# Antibody Fv variants against the molybdopterin synthase sulfur carrier subunit

Target, the molybdopterin synthase sulfur carrier subunit: MPKVTVRYWAAAKAAAGVAEEPYDADTLADALAAVRARHPGELTRVLQRCSFLVDGDPVGTRAHETVRLAEGGTVEVLPPFAGG

Starting Fv, numbered sequentially along each chain: VH: QVQLVESGGGVVRPGRSLRLSCAASGFTVNDYFMNWVRQAPGKGLEWVAYIDEGTDLTYYRDSVKGRFTISRDDSKNTLYLQMNSLRTEDTAVYYCARVAPGDDGDIPPNLGRDVWGLGTTVTVSS VL: DIVMTQSPLSLSVTPGEPASISCRSSQSLDVLKLFTALDWYLQKPGHSPQLLIYLASNRFSGVPDRFSGSGSGTEYTLKISRVEAEDVGVYYCMQRGDLSGTFGQGTKLEIK

Predicted starting complex, target first:
């Protein structure tokens, strides 16, 4: 399983309580499931509104289970930045 | 046409409560992040609170946290601001504002506050 | 909270001449290399605010092309290439790079 760093921004960072965390996962779907398992409260709800980058590339509307992760890669977690 | 109309402002003594309403037309409130922004007499704009689209996650400026509650009623297509324990420094014109959504799946997030109401005046004085 | 500082606070411009308004943030508003979480609003006399520029440099729909925004990091500029009488009002920058948002103090634009 690749080792990846998940980085949180704005409301996601506040909900996570840390700026970034390591995970072992093969796909984006697996990484996000692990994030929800570690953070079942507010971050899990914030994730429903987030966009993601994998190694700097936007995921867009692709199914998360089709998005493969690379060893040493990154997942950026971007909430809408809507409020304030 | 897309429109927001605030109501419920008035003159009250410190420690009292008011509920502001923001009636929306031309769009569904629950589909957008919605905001309250205020402006004290002769002063600049100050963000007060926002509510997440589709969910009821809410966020507040520190000076109103615990006193103010933002909410919405989907059946009336209306946003609310319940203001308790009012203080003289809460005196302002209160605007509601809609956040314009970004494109689906794109990384730039929402596009800022594209629709504003006309404002409703709250005066808190002895 | 991120502090937003505008300068000048007041500006008097001859019609047809350019205007430039600056905004500085107490910390970077850049989100990776993707966007800068800074918007500009105009409040005309007796009116509610209206969105001009979003994410530092993007004109909102219907905003004339004489308005442009630029900047990154902690420094941002709104430019009006040729000021018209309808441009009178107070201009605000607003940051949304963190959980809480903040406005600058405002810059009042007047016609000479």
């Amino acid at each position: 399983m690749p080792k990846v760093t998940v980085r949180y921004w704005a409301a996601a960072k506040a909900a996570a309580g840390v700026a970034e965390e390591p995970y072992d996962a093969d796909t984006l779907a697996d990484a996000l499931a692990a994030v929800r398992a570690r953070h079942p409260g507010e971050l899990t709800r914030v994730l429903q509104r987030c966009s993601f980058l994998v190694d700097g590339d936007p995921v867009g509307t692709r199914a998360h289970e089709t998005v493969r992760l690379a060893e040493g890669g990154t997942v950026e977690v971007l909430p809408p930045f809507a409020g304030g | 046409q897309v429109q927001l109309v605030e109501s419920g402002g008035g003159v009250v003594r410190p420690g009292r409560s008011l509920r502001l309403s923001c009636a929306a037309s031309g769009f569904t409130v629950n589909d957008y992040f919605m905001n309250w922004v205020r402006q004290a007499p002769g002063k600049g704009l100050e963000w007060v609170a926002y509510i997440d689209e589709g969910t009821d996650l809410t966020y507040y400026r520190d000076s109103v946290k615990g006193r103010f509650t933002i909410s919405r009623d989907d059946s009336k297509n209306t946003l609310y601001l319940q203001m308790n324990s009012l203080r003289t420094e809460d005196t302002a014109v209160y605007y509601c504002a809609r956040v314009a959504p970004g494109d689906d799946g794109d990384i730039p997030p929402n596009l800022g506050r594209d629709v504003w109401g006309l404002g409703t005046t709250v005066t808190v004085s002895s | 909270d991120i502090v937003m500082t505008q300068s000048p606070l007041s500006l008097s411009v001859t019609p047809g001449e350019p205007a430039s308004i600056s905004c500085r943030s107490s910390q970077s508003l850049d989100v990776l290399k993707l966007f800068t979480a800074l918007d500009w609003y105009l409040q005309k006399p007796g009116h509610s605010p209206q969105l001009l520029i979003y994410l530092a440099s993007n004109r909102f729909s219907g905003v004339p092309d004489r308005f442009s925004g630029s900047g990154s990091g902690t420094e941002y500029t709104l430019k009006i290439s040729r000021v018209e009488a309808e441009d009178v009002g107070v201009y605000y920058c607003m940051q949304r790079g963190d959980l809480s948002g903040t406005f600058g103090q405002g810059t009042k634009l007047e016609i000479k």

All structures and binding outcomes here are computed predictions, and none is an experimental measurement.

## Around the target's C-terminal tail

What does VH Phe33Arg + VL Val31His do to the starting design, our first incumbent?

Predicted binding is greatly reduced. VH Phe33 rests on target Pro80 and Ala82, and VL Val31 on target Trp9 and Phe81. Charged or polar replacements probably suit these nonpolar surfaces poorly, though the variant cannot be placed reliably.

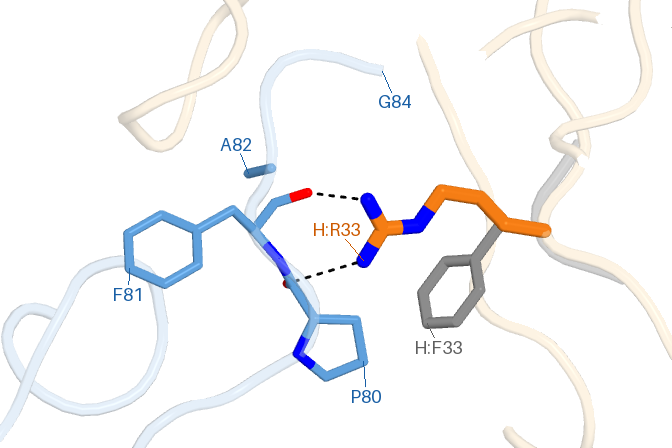
VH Phe33Arg, with the old side chain gray, the new one orange, and target Pro80, Phe81, Ala82 and Gly84 blue. Only one of the repeated predictions is pictured each time, with dashes for its possible hydrogen bonds; the text goes by what most predictions agree on, which may be fewer bonds.

How does VL Val31Asp + VL Asp98Gln fare?

It sharply reduces predicted binding, leaving no dependable complex. VL Asp98 only grazes the target, so the likelier cause is the cost of burying a carboxylate where VL Val31 meets two aromatic rings.

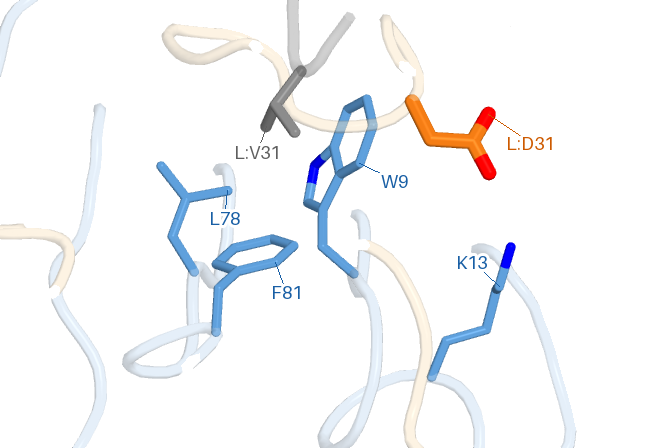
VL Val31Asp, overlaid on the earlier design's pose, with target Trp9, Lys13, Leu78 and Phe81.

What follows from VH Asn35Tyr + VH Tyr50Thr?

Predicted binding is essentially unchanged, so the incumbent stays. VH position 35 remains marginal, while threonine gives up tyrosine's packing against target Gly83. VH Val99 and Arg113 also lose their tail contacts, suggesting some tolerance here.

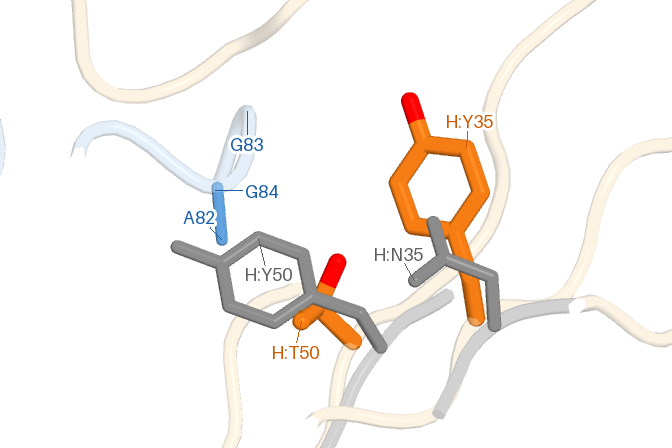
VH Asn35Tyr + VH Tyr50Thr beside target Ala82, Gly83 and Gly84.

What happens with VH Asn110Ile + VL Leu34Asp?

Predicted binding falls steeply, and the variant's placement is uncertain. In the incumbent, VH Asn110 lies against target Ala82 and VL Leu34 against target Leu53. Putting a charge into that leucine pair is plausibly costly, but either replacement could be responsible.

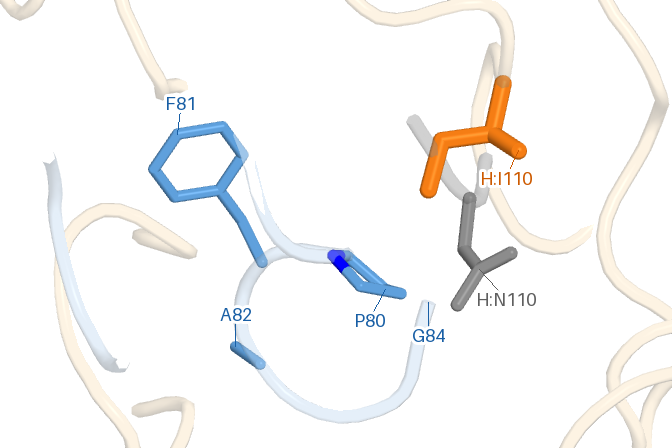
VH Asn110Ile with target Pro80, Phe81, Ala82 and Gly84.

How does VH Leu57Trp + VH Val99Ile compare?

Predicted binding stays about level. Tryptophan keeps the contact with target Arg45 and reaches Glu42 on the same helix, while isoleucine covers target Ala82 as valine does. Other tail contacts shift, but the added bulk brings no evident advantage.

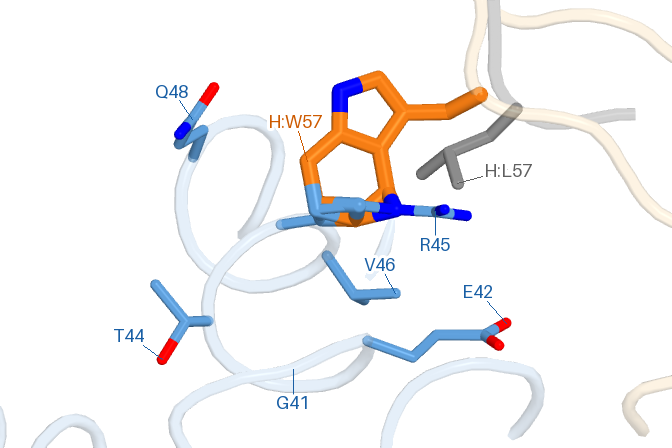
VH Leu57Trp near target Glu42, Arg45 and Val46.

What is the effect of VL Asp30Ile + VL Gly101Ser?

There is little change in predicted binding. VL position 30 loses a glancing contact with target Trp9, and VL position 101 its backbone hydrogen bond to target Gly84. New contacts, including a hydrogen bond between VH Asp106 and target Ser51, may compensate.

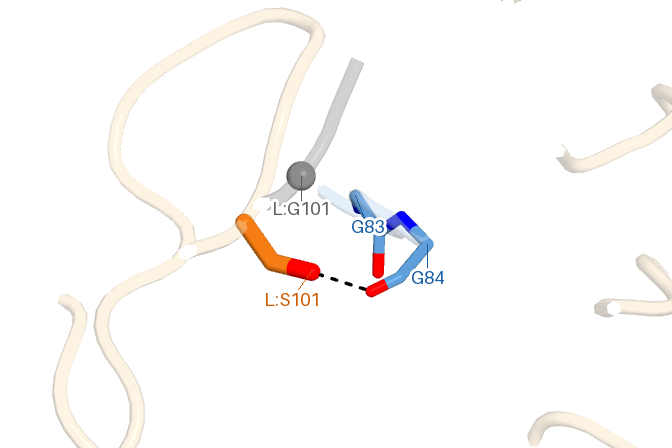
VL Gly101Ser with target Gly83 and Gly84.

Where does VH Tyr59His + VL Phe35Leu rank?

Far below the incumbent, with predicted binding greatly reduced. VH position 59 loses only faint contacts. VL Leu35 still meets target Phe81, but VH Val99 and Asn110 come away from target Ala82. An aromatic partner for Phe81 may help position the whole tail.

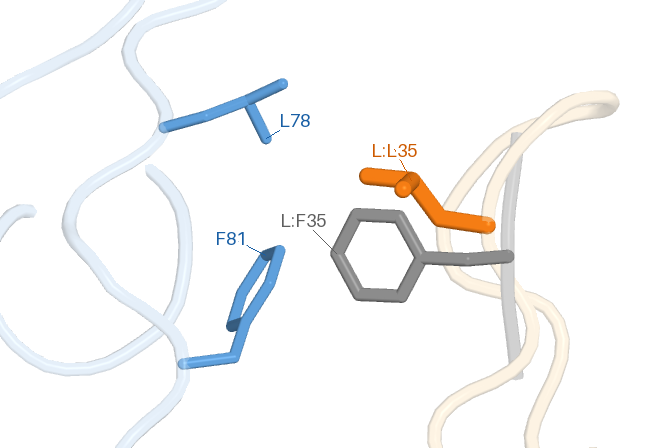
VL Phe35Leu beside target Leu78 and Phe81.

What about VL Phe35Leu + VL Gln95Thr?

Predicted binding is again heavily reduced, now without a trustworthy pose. VL Gln95 merely brushes target Gly84 in the incumbent. Two large losses sharing VL Phe35Leu implicate the missing ring, although neither variant tests it alone.

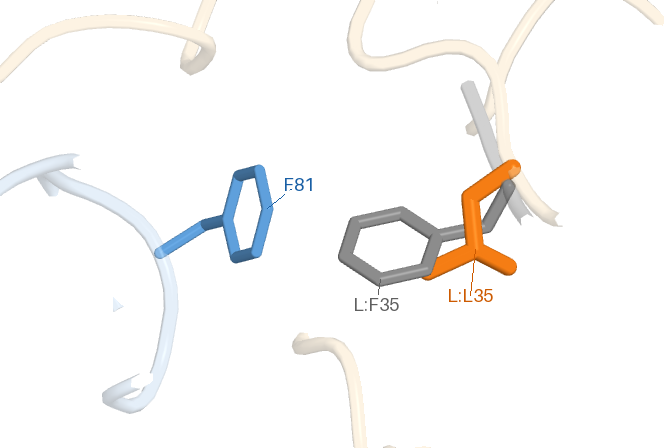
VL Phe35Leu with target Phe81.

How does the design respond to VL Asp98Asn + VL Ser100Thr?

Predicted binding holds about steady. Asparagine, like aspartate, only skims target Ala10 and Gly84. Threonine keeps serine's hydrogen bond to target Gly84, which joins backbone atoms and so need not depend on the side chain.

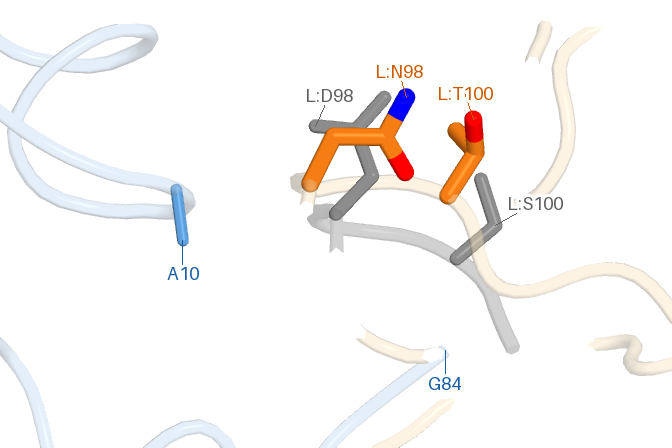
VL Asp98Asn + VL Ser100Thr near target Ala10 and Gly84.

What comes of VH Pro109Ile + VL Gly101Pro?

Predicted binding improves, and this variant becomes the incumbent. The local contacts do not explain why: VH Pro109 lay on target Pro80 and Phe81, VL Gly101 bonded to target Gly84, and neither replacement makes a consistent contact here. VH Asp106 newly meets target Pro58 and Gly60, so exchanging prolines may reshape the loops favorably.

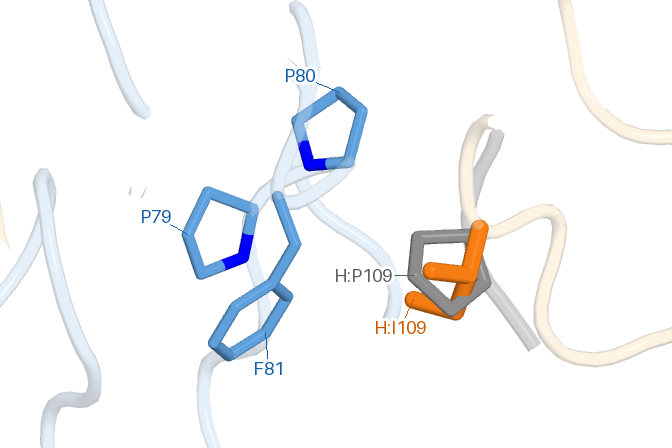
VH Pro109Ile with target Pro79, Pro80 and Phe81.

## The helices and strands flanking the tail

How does VH Asp52Gln + VH Leu57Glu compare with this incumbent?

Predicted binding is reduced. Neutral glutamine forfeits the salt bridge to target Arg49. Glutamate gains one to target Arg45, but gives up leucine's packing and sits near the like charge of target Glu42. The trade appears unfavorable.

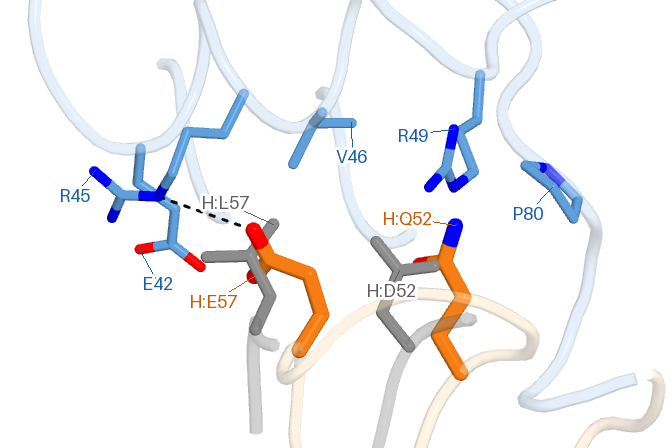
VH Asp52Gln + VH Leu57Glu beside target Glu42, Arg45, Val46 and Arg49.

What does VH Asn110Ser + VL Arg96Trp do?

It lowers predicted binding. Serine reaches target Gly84, whereas asparagine has no stable contact in this incumbent, and VL position 96 shifts from target Gly84 to Phe81. VH Ile107 leaves target Pro58, while VL Asp98 gains a salt bridge to target Lys13. These mixed changes offer no clear cause.

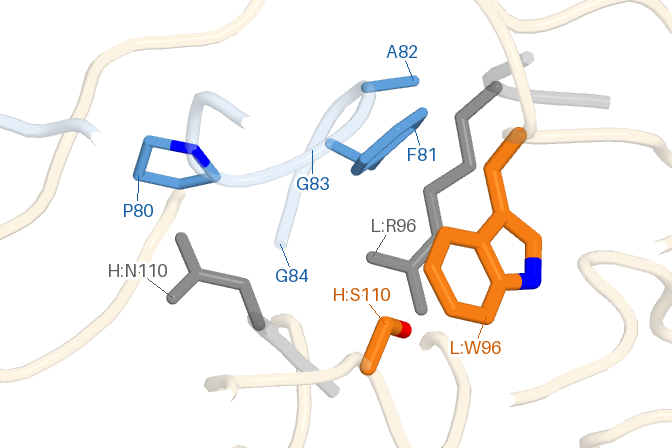
VH Asn110Ser + VL Arg96Trp along target Pro80 to Gly84.

What results from VH Gly105Pro + VH Pro108Met?

Predicted binding is improved, and both replacements are carried forward. VH position 105 moves into light contact with target Gly60 and Thr61. VH Met108 makes a backbone hydrogen bond to target Ser51, which proline only grazed. Methionine has the backbone NH that proline lacks, and the new proline may stiffen the loop, so either could contribute.

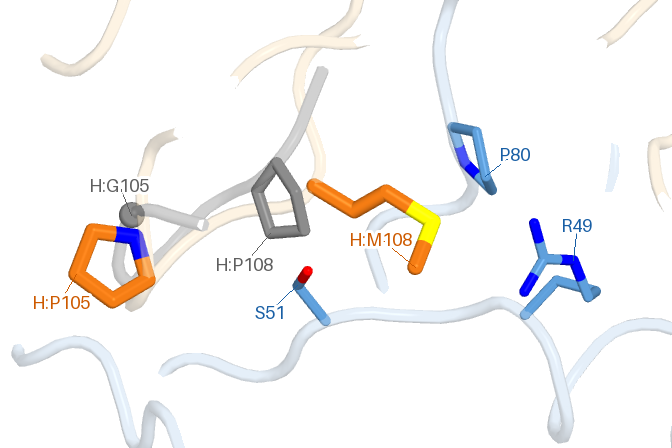
VH Gly105Pro + VH Pro108Met with target Arg49, Ser51 and Pro80.

How does VL Val31Leu + VL Leu34Val turn out?

The swap reduces predicted binding. VL Leu31 keeps target Phe81 but loses Trp9, and the shorter VL Val34 scarcely reaches target Leu53. VL Arg96 also loses its hydrogen bond to the target's Phe81 backbone. Shape seems to matter here as well as hydrophobicity.

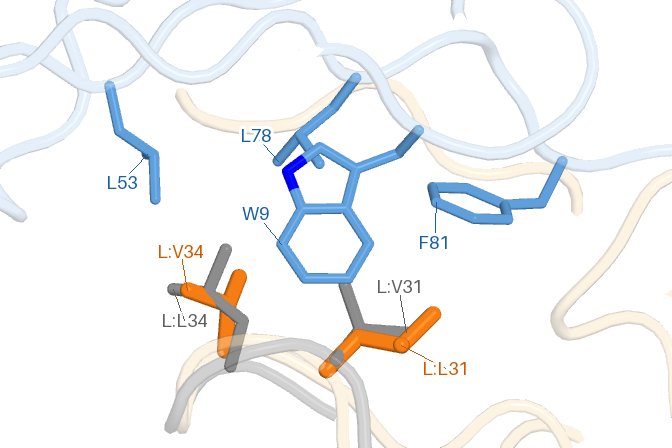
VL Val31Leu + VL Leu34Val among target Trp9, Leu53, Leu78 and Phe81.

Where does VH Asp52Trp + VL Gly97Thr stand?

About even with the incumbent in predicted binding. Tryptophan loses the salt bridge but spreads over target Ala11, Val46, Arg49, Pro79 and Pro80, perhaps repaying the loss in a way glutamine does not. VL position 97 stays at the fringe of target Phe81.

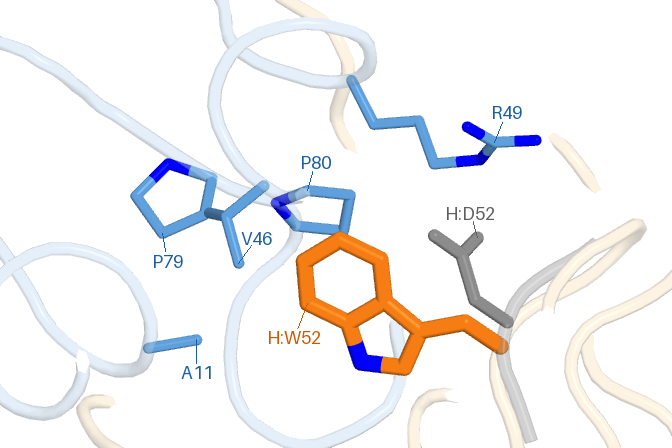
VH Asp52Trp with target Ala11, Val46, Arg49, Pro79 and Pro80.

What changes with VH Tyr59Trp + VL Asp98Glu?

Predicted binding improves, making this the incumbent. Glutamate forms a salt bridge with target Lys13, which the shorter aspartate only approached. Tryptophan touches target Ala11 more lightly than tyrosine did, so the bridge is the likelier explanation, though the two replacements are not separated.

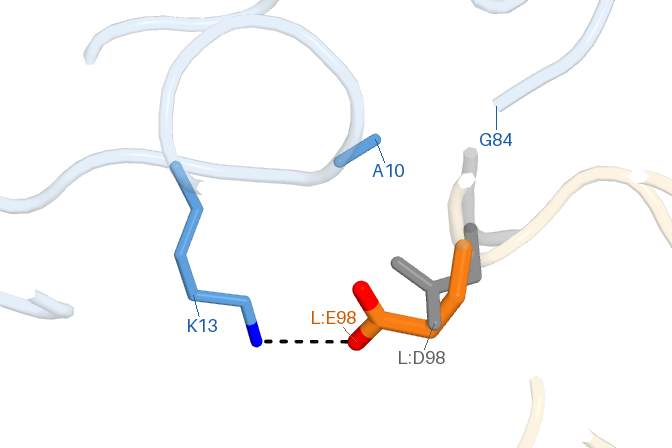
VL Asp98Glu near target Ala10, Lys13 and Gly84.

How does VH Val99Tyr + VL Gly97Val perform?

Predicted binding drops. Tyrosine still meets target Ala82 and VL position 97 remains peripheral, but VH Arg113 loses its hydrogen bond to the target's Ala82 backbone. A ring may crowd a space that tolerates isoleucine.

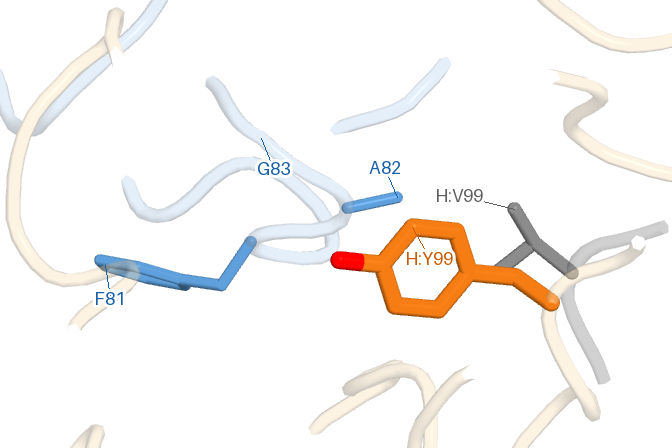
VH Val99Tyr beside target Phe81, Ala82 and Gly83.

What is the outcome of VH Pro105Lys + VL Leu34Ile?

Predicted binding is reduced. Lysine loses proline's slight contact with target Gly60 and Thr61, while isoleucine stays against target Leu53. Contacts are even gained elsewhere, leaving the loss unexplained, though a looser loop or a poorer fit of isoleucine is possible.

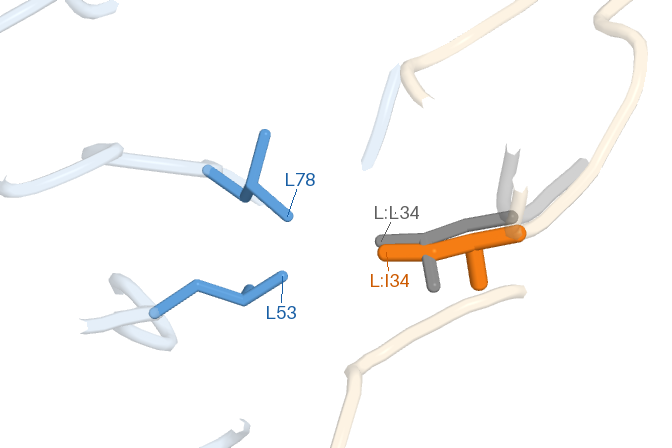
VL Leu34Ile with target Leu53 and Leu78.

## The whole interface

The best design carries VH Tyr59Trp + Gly105Pro + Pro108Met + Pro109Ile and VL Asp98Glu + Gly101Pro. Its predicted binding is greatly improved over the start, and its interface is modelled with confidence. In this complex, VH Ile109 does rest on target Pro80 and Phe81, and VL Pro101 on target Gly83.

Its sequence: VH: QVQLVESGGGVVRPGRSLRLSCAASGFTVNDYFMNWVRQAPGKGLEWVAYIDEGTDLTWYRDSVKGRFTISRDDSKNTLYLQMNSLRTEDTAVYYCARVAPGDDPDIMINLGRDVWGLGTTVTVSS VL: DIVMTQSPLSLSVTPGEPASISCRSSQSLDVLKLFTALDWYLQKPGHSPQLLIYLASNRFSGVPDRFSGSGSGTEYTLKISRVEAEDVGVYYCMQRGELSPTFGQGTKLEIK

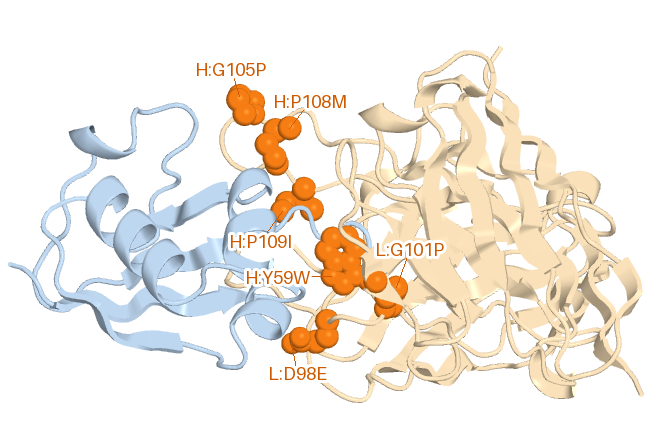
The whole complex, with the target pale blue, the binder pale orange, and side chains that differ from the start as orange spheres.

The predictions favor a closely fitted, nonpolar surface around the target's tail and neighboring strands. That means an aromatic ring at VL 35 for target Phe81, valine at VL 31 for target Trp9 and Phe81, leucine at VL 34 for target Leu53, and phenylalanine at VH 33 for target Pro80 and Ala82. A compact aliphatic residue suits VH 99, while VH Asn110, VH Arg113 and VL Arg96 hydrogen-bond to the tail's backbone.

Around this core, they favor acidic residues facing basic ones: VL Glu98 with target Lys13, VH Asp56 with target Arg45, and VH Asp52 with target Arg49, where broad tryptophan packing appears able to substitute. The preferred VH CDR3 loop has Pro105, Ile109 and a backbone at position 108 that can bond to target Ser51.

Because replacements come in pairs, these individual preferences are inferences. Taken together, the predictions argue against charges in the nonpolar core, loss of the ring at VL 35, reshaped side chains at VL 31 and 34, and a bulky ring at VH 99.